# Mutating a minibinder against a Hymenobacter DUF5615 domain-containing protein

Target sequence: MMKALCDVHLSMRLVKFLAANGVEALHANSLPHKSESTDAELSAYADQHNCVVFTKDEDFRTSYLLRRVPRKLIHIRVTNGLRDNDLVALIGRHLAELKQLDSCESFYLEINAEQLTVIMAS

Starting binder: MEYVLNELKKRPKLLKLFIKFLKKSEDDPGNFLTKDGKIFTYTDNDKTKKFQIELIEILIDYDQKDPISDEELDEAIARILNGYKIFVKPLN

In silico complex, binder last:
Amino acid sequence: MMKALCDVHLSMRLVKFLAANGVEALHANSLPHKSESTDAELSAYADQHNCVVFTKDEDFRTSYLLRRVPRKLIHIRVTNGLRDNDLVALIGRHLAELKQLDSCESFYLEINAEQLTVIMAS
Amino acid sequence: MEYVLNELKKRPKLLKLFIKFLKKSEDDPGNFLTKDGKIFTYTDNDKTKKFQIELIEILIDYDQKDPISDEELDEAIARILNGYKIFVKPLN
């Protein structure tokens, strides 16, 4: 079963949607430091529990590209401020593909309005 | 692009990587495959090139905030050149 850890900037609507669709989803507010959790704390928790990190934060992308941490990263990169309903719909349209990516040991997926971009470690 | 070129002049290793992407940077056409099937069947050379340039911009921006050691930079370049496959799927 796919496990997801959504950072503090993602809404509970996404978390609830994932949970309703067979994903074990947590929000960063569920962690000991809640909304004050650092990127390093989120990444460590995710890699320890085999979670996919969902984020809007470019610092996670940089960490993946430099160090492959967190091991599984979904980066939502929308420059025009996508509404929560539209984000949930976008994730929902591709959820089957995301679940298949979760079978890999490591990946970075970038989602924007125009394309999905996947980076795999060889 | 003028910003990227100005910053590359300061960073010979990244300039070399940038030139390498320009000269012979071609995507291998292919599929990303999981054990259960294909996820992506398309690679767009122009979009992959744009993403490769963006990877260099990420390194420049990170180096400006927190200078990257030569060893860390060598490792990052090696990952970009040898360790990553990029697949792009346009959204309908």
């Amino acid at each position: 079963m796919m496990k997801a850890l959504c950072d503090v900037h993602l809404s509970m609507r996404l978390v609830k949607f994932l949970a309703a669709n067979g994903v074990e989803a947590l929000h960063a507010n569920s962690l000991p430091h809640k909304s004050e959790s650092t990127d390093a704390e989120l990444s460590a928790y995710a890699d320890q529990h085999n979670c996919v990190v969902f984020t809007k934060d470019e610092d996670f992308r940089t960490s993946y590209l430099l160090r492959r941490v967190p091991r599984k990263l979904i980066h939502i990169r929308v420059t025009n401020g996508l509404r929560d309903n539209d984000l949930v719909a976008l994730i929902g349209r591709h959820l089957a593909e995301l679940k298949q990516l979760d079978s890999c040991e490591s990946f970075y997926l970038e989602i924007n309005a125009e394309q999905l971009t996947v980076i795999m470690a060889s | 692009m003028e910003y990227v070129l100005n910053e590359l002049k300061k960073r010979p290793k990244l300039l070399k990587l940038f030139i390498k992407f320009l000269k012979k940077s071609e995507d291998d056409p292919g599929n990303f495959l999981t054990k259960d099937g294909k996820i992506f069947t398309y690679t767009d050379n122009d979009k992959t090139k744009k993403f490769q340039i963006e990877l260099i911009e990420i390194l420049i921006d990170y180096d400006q905030k927190d200078p990257i050691s030569d060893e860390e930079l060598d490792e990052a370049i090696a990952r970009i050149l040898n360790g990553y496959k990029i697949f792009v799927k346009p959204l309908n």

All structures and binding changes described here are computational predictions, not measurements.

## Trial 1: Leu59→Ile and Glu72→Ser

Mutating the binder's Leu59 to Ile and Glu72 to Ser leaves predicted binding about the same. In helix 3, isoleucine rests against target Leu66 just as leucine does. In helix 4, serine gives up the salt bridge to target Arg67, which suggests that this ion pair is dispensable. The starting design remains the parent.

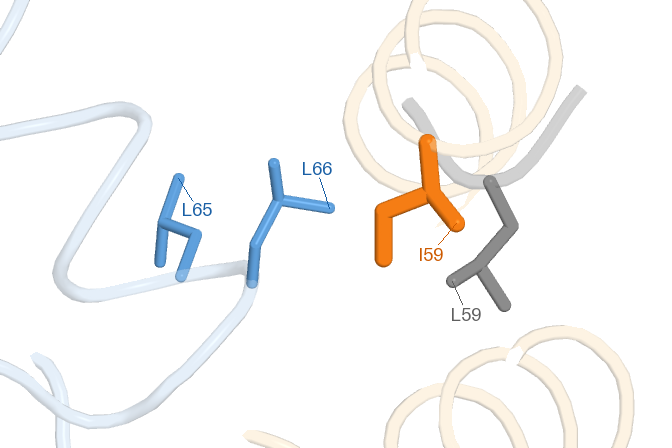
Leu59→Ile beside target Leu65 and Leu66, with the old binder superposed on the new pose, the old side chain gray, the new one orange and target residues blue. In every panel, a dashed line is a polar contact in that particular model; the text follows the consensus of the predictions, so the two can differ.

## Trial 2: Phe87→Leu

Phe87→Leu has little effect on the modelled interaction and is not kept. This residue, in the binder's strand, hydrogen-bonds to target Val118 backbone to backbone, which either amino acid can do. Binder Phe51 and Ile58 pick up contacts with target Leu65 and Leu66, respectively, without evident benefit.

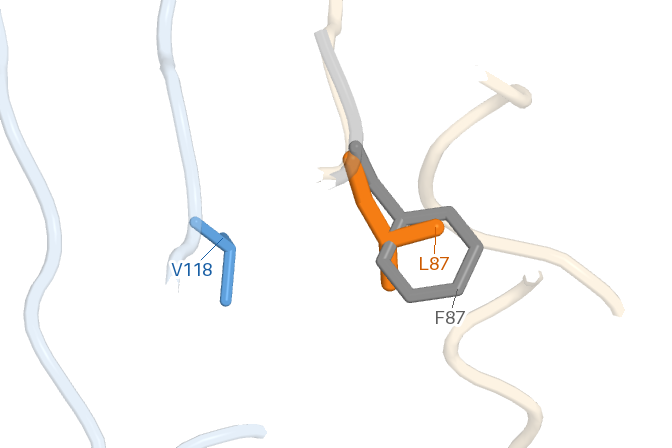
Phe87→Leu with target Val118.

## Trial 3: Tyr84→Asp and Val88→Thr

Together, Tyr84→Asp and Val88→Thr are predicted to strengthen binding. In the loop before the binder's strand, Tyr84 lies against target Tyr64 and Ile119 and hydrogen-bonds to the backbone of target Leu65. Aspartate retains only the Ile119 contact but adds a salt bridge to target Arg68. Threonine, a polar counterpart of valine, shifts its packing from target Gln115 to Thr117, while binder Asn82 loses a hydrogen bond to target Ser122.

The new charge pair is a plausible cause, though the two contributions cannot be separated. Both mutations enter the parent.

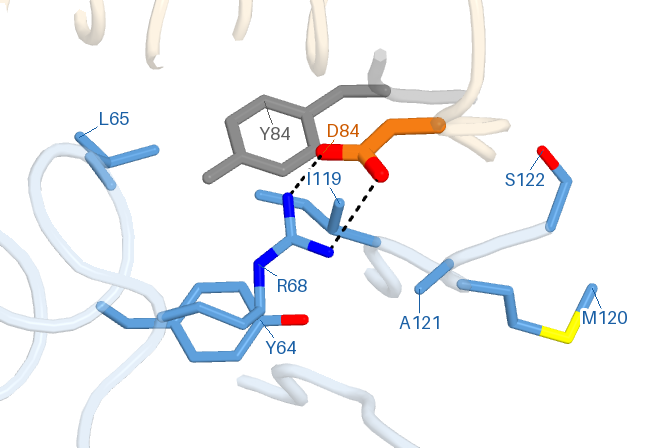
Tyr84→Asp among target Tyr64, Leu65, Arg68, Ile119 and Ser122.

## Trial 4: Thr34→His

With Thr34→His, expected affinity is essentially unchanged, and the parent stays. The histidine loses this loop position's contact with target Gln100, while binder Phe87 gains one with target Met120. Either the changes offset each other or neither matters much.

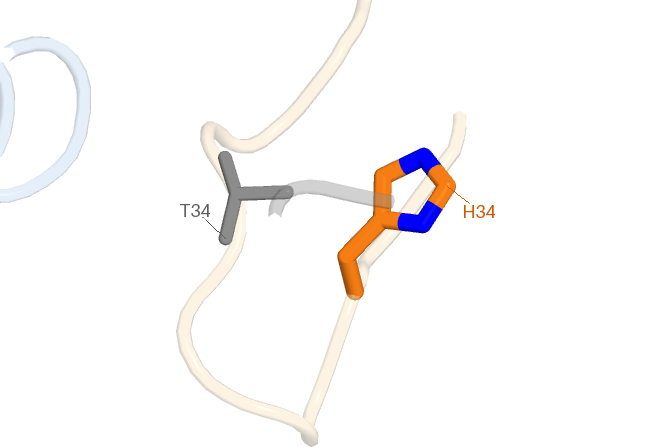
Thr34→His, with the old binder superposed on the new pose and no target residue near enough to draw.

## Trial 5: Gly83→Glu

The modelled interaction gets stronger with Gly83→Glu, which is carried forward. At the end of helix 4, the glycine backbone hydrogen-bonds to target Ser122, whereas glutamate only grazes target Met120 and Ala121. Those contacts do not explain the gain. Glutamate may steady the helix, or its charge may suit the neighborhood of target Arg68.

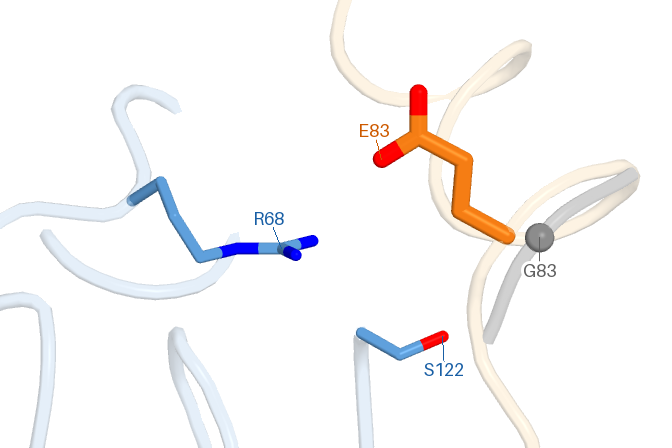
Gly83→Glu with target Arg68 and Ser122.

## Trial 6: Ile68→Leu and Glu83→Arg

Combining Ile68→Leu with Glu83→Arg brings a large predicted loss, and both are dropped. Binder loop residue 68 still meets target Leu66, and residue 83 still only brushes the target. Elsewhere, binder Leu59 leaves target Leu66, and binder Tyr62 and Glu72 lose their polar links to target Arg67. Repulsion between the new arginine and target Arg68 could be responsible, but the leucine may also contribute.

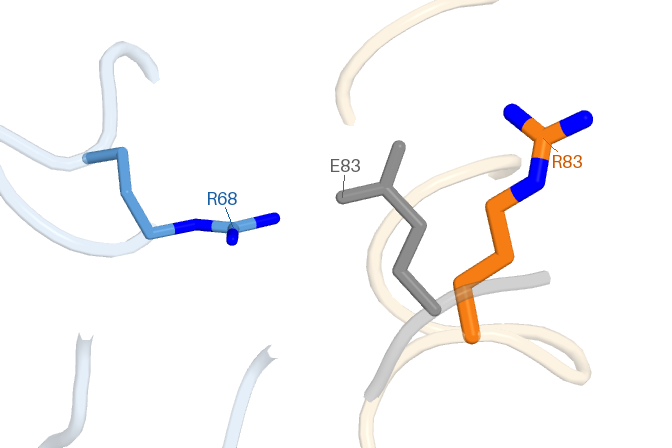
Glu83→Arg with target Arg68.

## Trial 7: Lys47→Ala and Phe51→Lys

Lys47→Ala and Phe51→Lys, both in helix 3, leave modelled binding level with the parent, so neither is adopted. Residue 47 skims target Gln115 either way. Binder Phe51 covers target Tyr108, Glu110, Thr117 and Ile119; lysine keeps the Thr117 contact and forms a salt bridge with Glu110, but sits near target Arg61 and Arg77. The ion pair may just compensate for lost packing and like-charge repulsion.

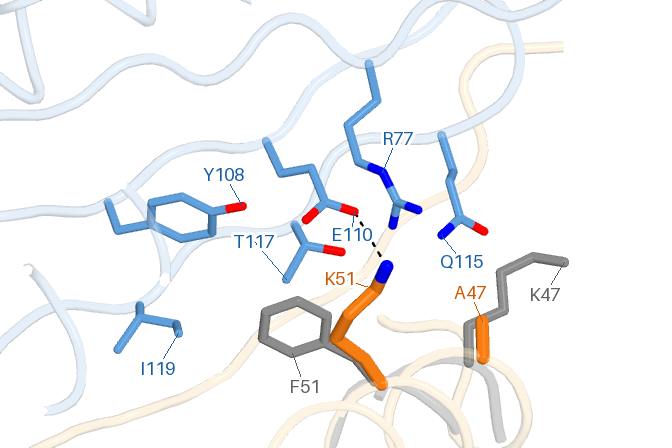
Phe51→Lys and Lys47→Ala with target Arg77, Tyr108, Glu110, Gln115, Thr117 and Ile119.

## Trial 8: Phe40→Tyr and Phe51→Lys

Pairing Phe40→Tyr with Phe51→Lys is expected to enhance affinity, and this variant becomes the parent. Lys51 again pairs with target Glu110, now with only target Arg77 as a close like charge. Binder Glu54 no longer sits close to that glutamate, and binder Leu59 reaches target Leu65. Against this, loop residue 40 gives up target Glu97 and Leu101, and helix 3 loses a contact to each of target Thr62 and Arg67.

Better charge matching may explain the result, but Lys51 brings no gain alongside Ala47, so it cannot take sole credit.

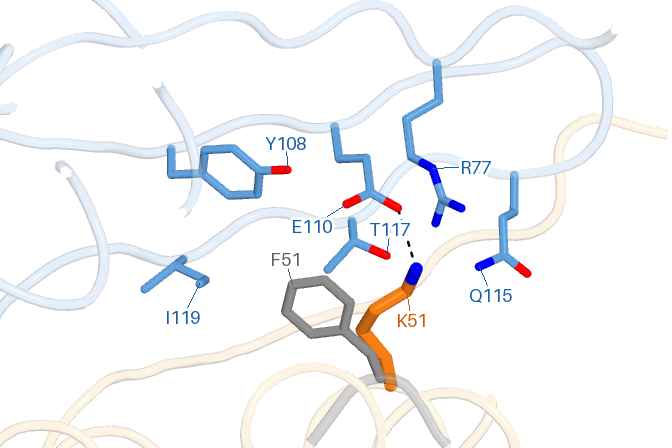
Phe51→Lys among target Arg77, Tyr108, Glu110, Thr117 and Ile119.

## Trial 9: Lys47→Ile and Asn92→Ala

No appreciable change in binding is predicted for Lys47→Ile with Asn92→Ala, and the parent stands. Isoleucine, like lysine, hardly reaches target Gln115, and the terminal alanine drops a faint contact with target Ala113 and Glu114. Both positions appear peripheral.

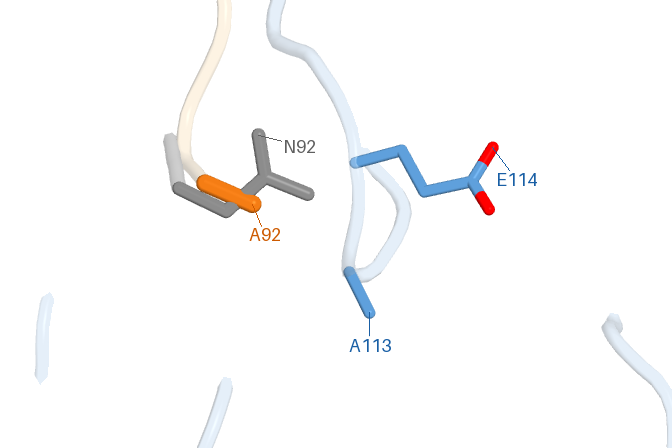
Asn92→Ala with target Ala113 and Glu114.

## Trial 10: Leu73→Glu

Leu73→Glu is predicted to weaken binding sharply and is discarded. Neither side chain makes a lasting target contact, and small shifts around binder Leu91 offer little explanation. The leucine may help anchor helix 4 within the binder, a job for which a charged side chain is poorly suited.

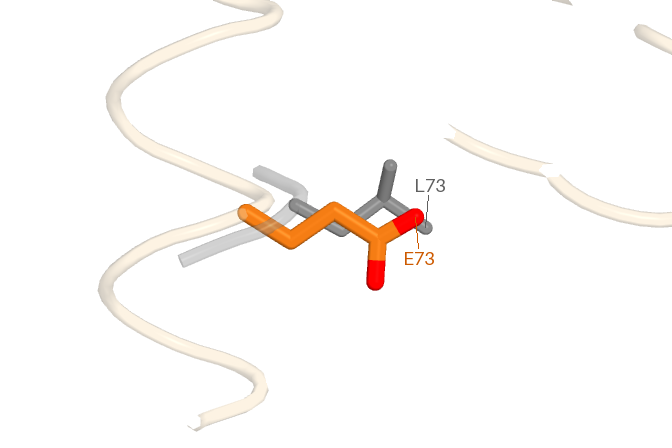
Leu73→Glu, with no target residue near enough to draw.

## Trial 11: Lys35→Asn and Glu83→Asp

The modelled interaction holds steady with Lys35→Asn and Glu83→Asp, and neither is retained. Loop residue 35 stays off the target. In the current parent, the Glu83 backbone hydrogen-bonds to target Ser122, and aspartate preserves both that bond and the charge. Side-chain length seems unimportant between these two acids.

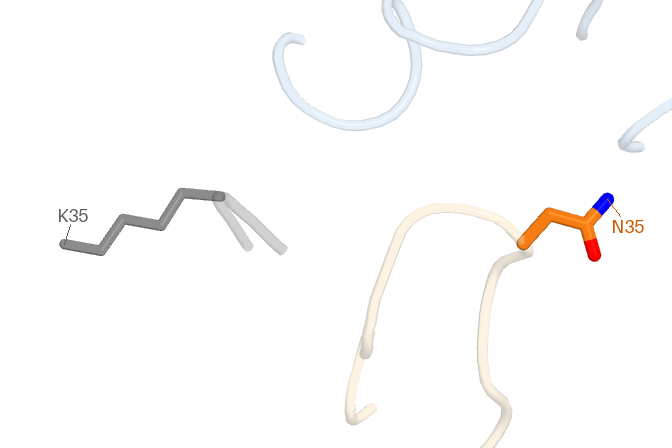
Lys35→Asn, with the old binder overlaid on the new pose and no target residue within drawing range.

## Trial 12: Gly37→Leu

Gly37→Leu is expected to bind about as well as the parent, which stays in place. Unlike glycine, leucine reaches from this loop to target Gln100, Leu101 and Met120, and binder Ile39 gains a contact with target Glu97. The added packing may be offset by the cost of replacing a flexible loop glycine.

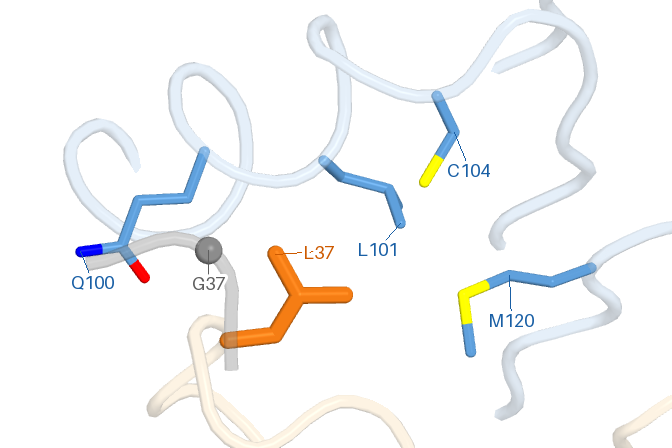
Gly37→Leu with target Gln100, Leu101, Cys104 and Met120, the old binder overlaid on the new pose.

## Trial 13: Arg79→Gln and Asp84→Asn

The variant carrying Arg79→Gln and Asp84→Asn is expected to be a much weaker binder and is set aside. From helix 4, Arg79 hydrogen-bonds to the backbone of target Leu65 and Leu66; the shorter glutamine bonds to target Arg68 instead. Neutral Asn84 loses the aspartate's salt bridge to target Arg68, along with its contacts to target Ile119 and Ser122. This polar network probably matters greatly, though either mutation could dominate.

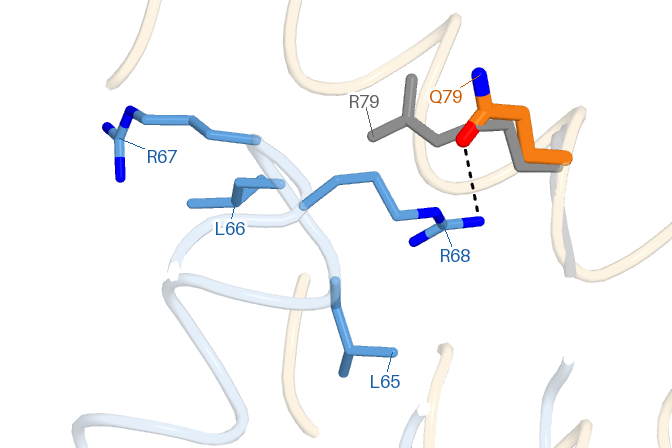
Arg79→Gln with target Leu65, Leu66, Arg67 and Arg68.

## Trial 14: Asp66→Gly

With Asp66→Gly the modelled interaction gets weaker, so the parent keeps its aspartate. Neither residue engages the target consistently, so the contacts give no reason. Glycine may loosen the loop joining binder helices 3 and 4.

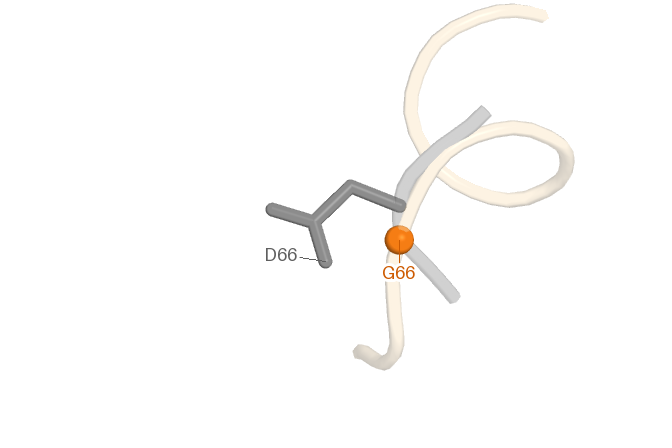
Asp66→Gly, with no target residue close enough to show.

## Trial 15: Ile86→Leu and Leu91→Tyr

Ile86→Leu plus Leu91→Tyr is expected to reduce affinity, and the pair is not kept. Strand residue 86 still lies against target Ile119. Just beyond the strand, Tyr91 adds contacts with target Leu90, Asn112 and Ala113, as well as new hydrogen bonds, but loses target Ile111. Binder Leu59 and Arg79 also let go of target Leu65, and binder Thr88 loses its hydrogen bond to target Thr117. The bulkier ring or the altered branching at position 86 may unsettle the strand's fit.

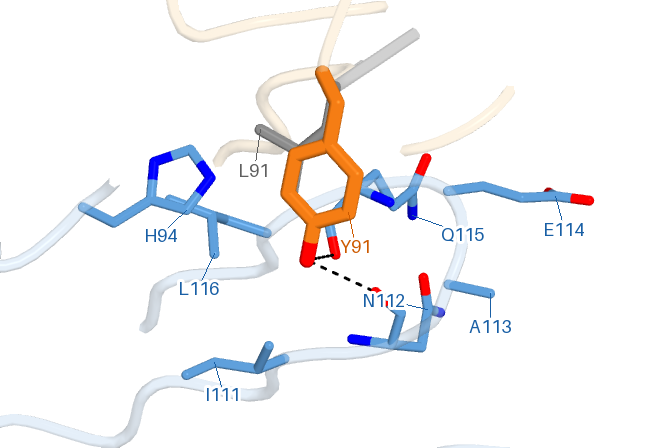
Leu91→Tyr with target His94 and Ile111 through Leu116.

## Trial 16: Lys35→Thr and Thr88→Asn

Lys35→Thr and Thr88→Asn produce a large predicted loss, leaving the parent unchanged. Residue 35 again has no stable target contact. Asn88 hydrogen-bonds to target Gln115 and Thr117 but lacks threonine's packing against Gln115, and binder Leu91 loses target Ile111. Unlike valine and threonine, asparagine is not β-branched and is a poor strand former, which makes it the likelier cause, although it is not tested alone.

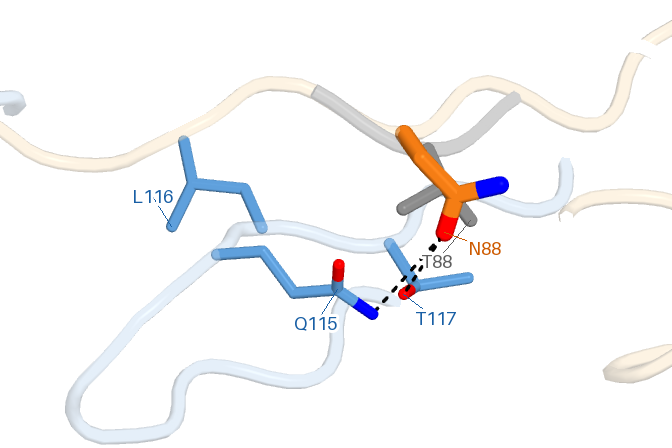
Thr88→Asn with target Gln115, Leu116 and Thr117.

## The design with Phe40→Tyr, Phe51→Lys, Gly83→Glu, Tyr84→Asp and Val88→Thr

The best design overall comes from trial 8 and is predicted to bind far more strongly than the starting binder, with a confidently modelled interface.

Final binder: MEYVLNELKKRPKLLKLFIKFLKKSEDDPGNFLTKDGKIYTYTDNDKTKKKQIELIEILIDYDQKDPISDEELDEAIARILNEDKIFTKPLN

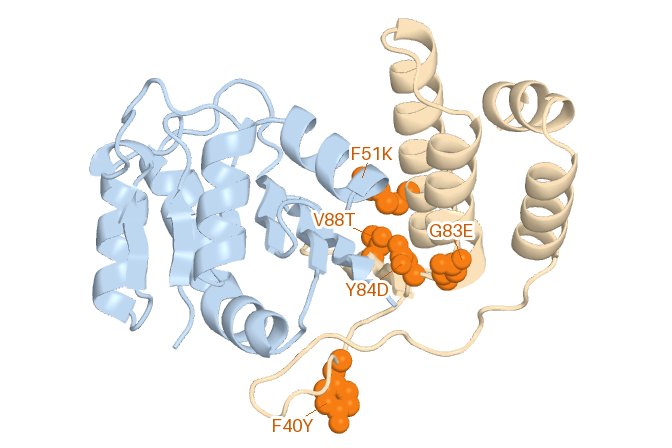
The whole final complex, with the target pale blue, the binder pale orange and side chains that differ from the start as orange spheres.

## What this target wants from a binder

The predictions favor a binder strand that pairs with the target's C-terminal strand, with the backbones of binder residues 85, 87, 89 and 91 bonding to target Met120, Val118, Leu116 and Glu114. Binder position 87 accepts Phe or Leu, β-branched residues appear to suit 86 and 88, and leucine at 91 fits against target His94, Ile111 and Leu116. Alongside, binder Leu55, Leu59, Tyr62, Ile68 and Ala76 provide a hydrophobic surface for target Leu65 and Leu66.

The favored polar arrangement has binder Arg79 bonding to the backbone of those leucines, an acid at 83, and Asp84 paired with target Arg68. Binder Lys51 and Glu54 complement target Glu110 and Arg77, though phenylalanine also serves at 51.

The predictions argue against glutamate at binder position 73 and glycine at 66, even though neither contacts the target. Arg83, Asn88, Gln79 with Asn84, and Leu86 with Tyr91 are also best avoided, with the caveat that each comes from a double mutant. Extra contacts alone, as at position 37, need not improve predicted binding.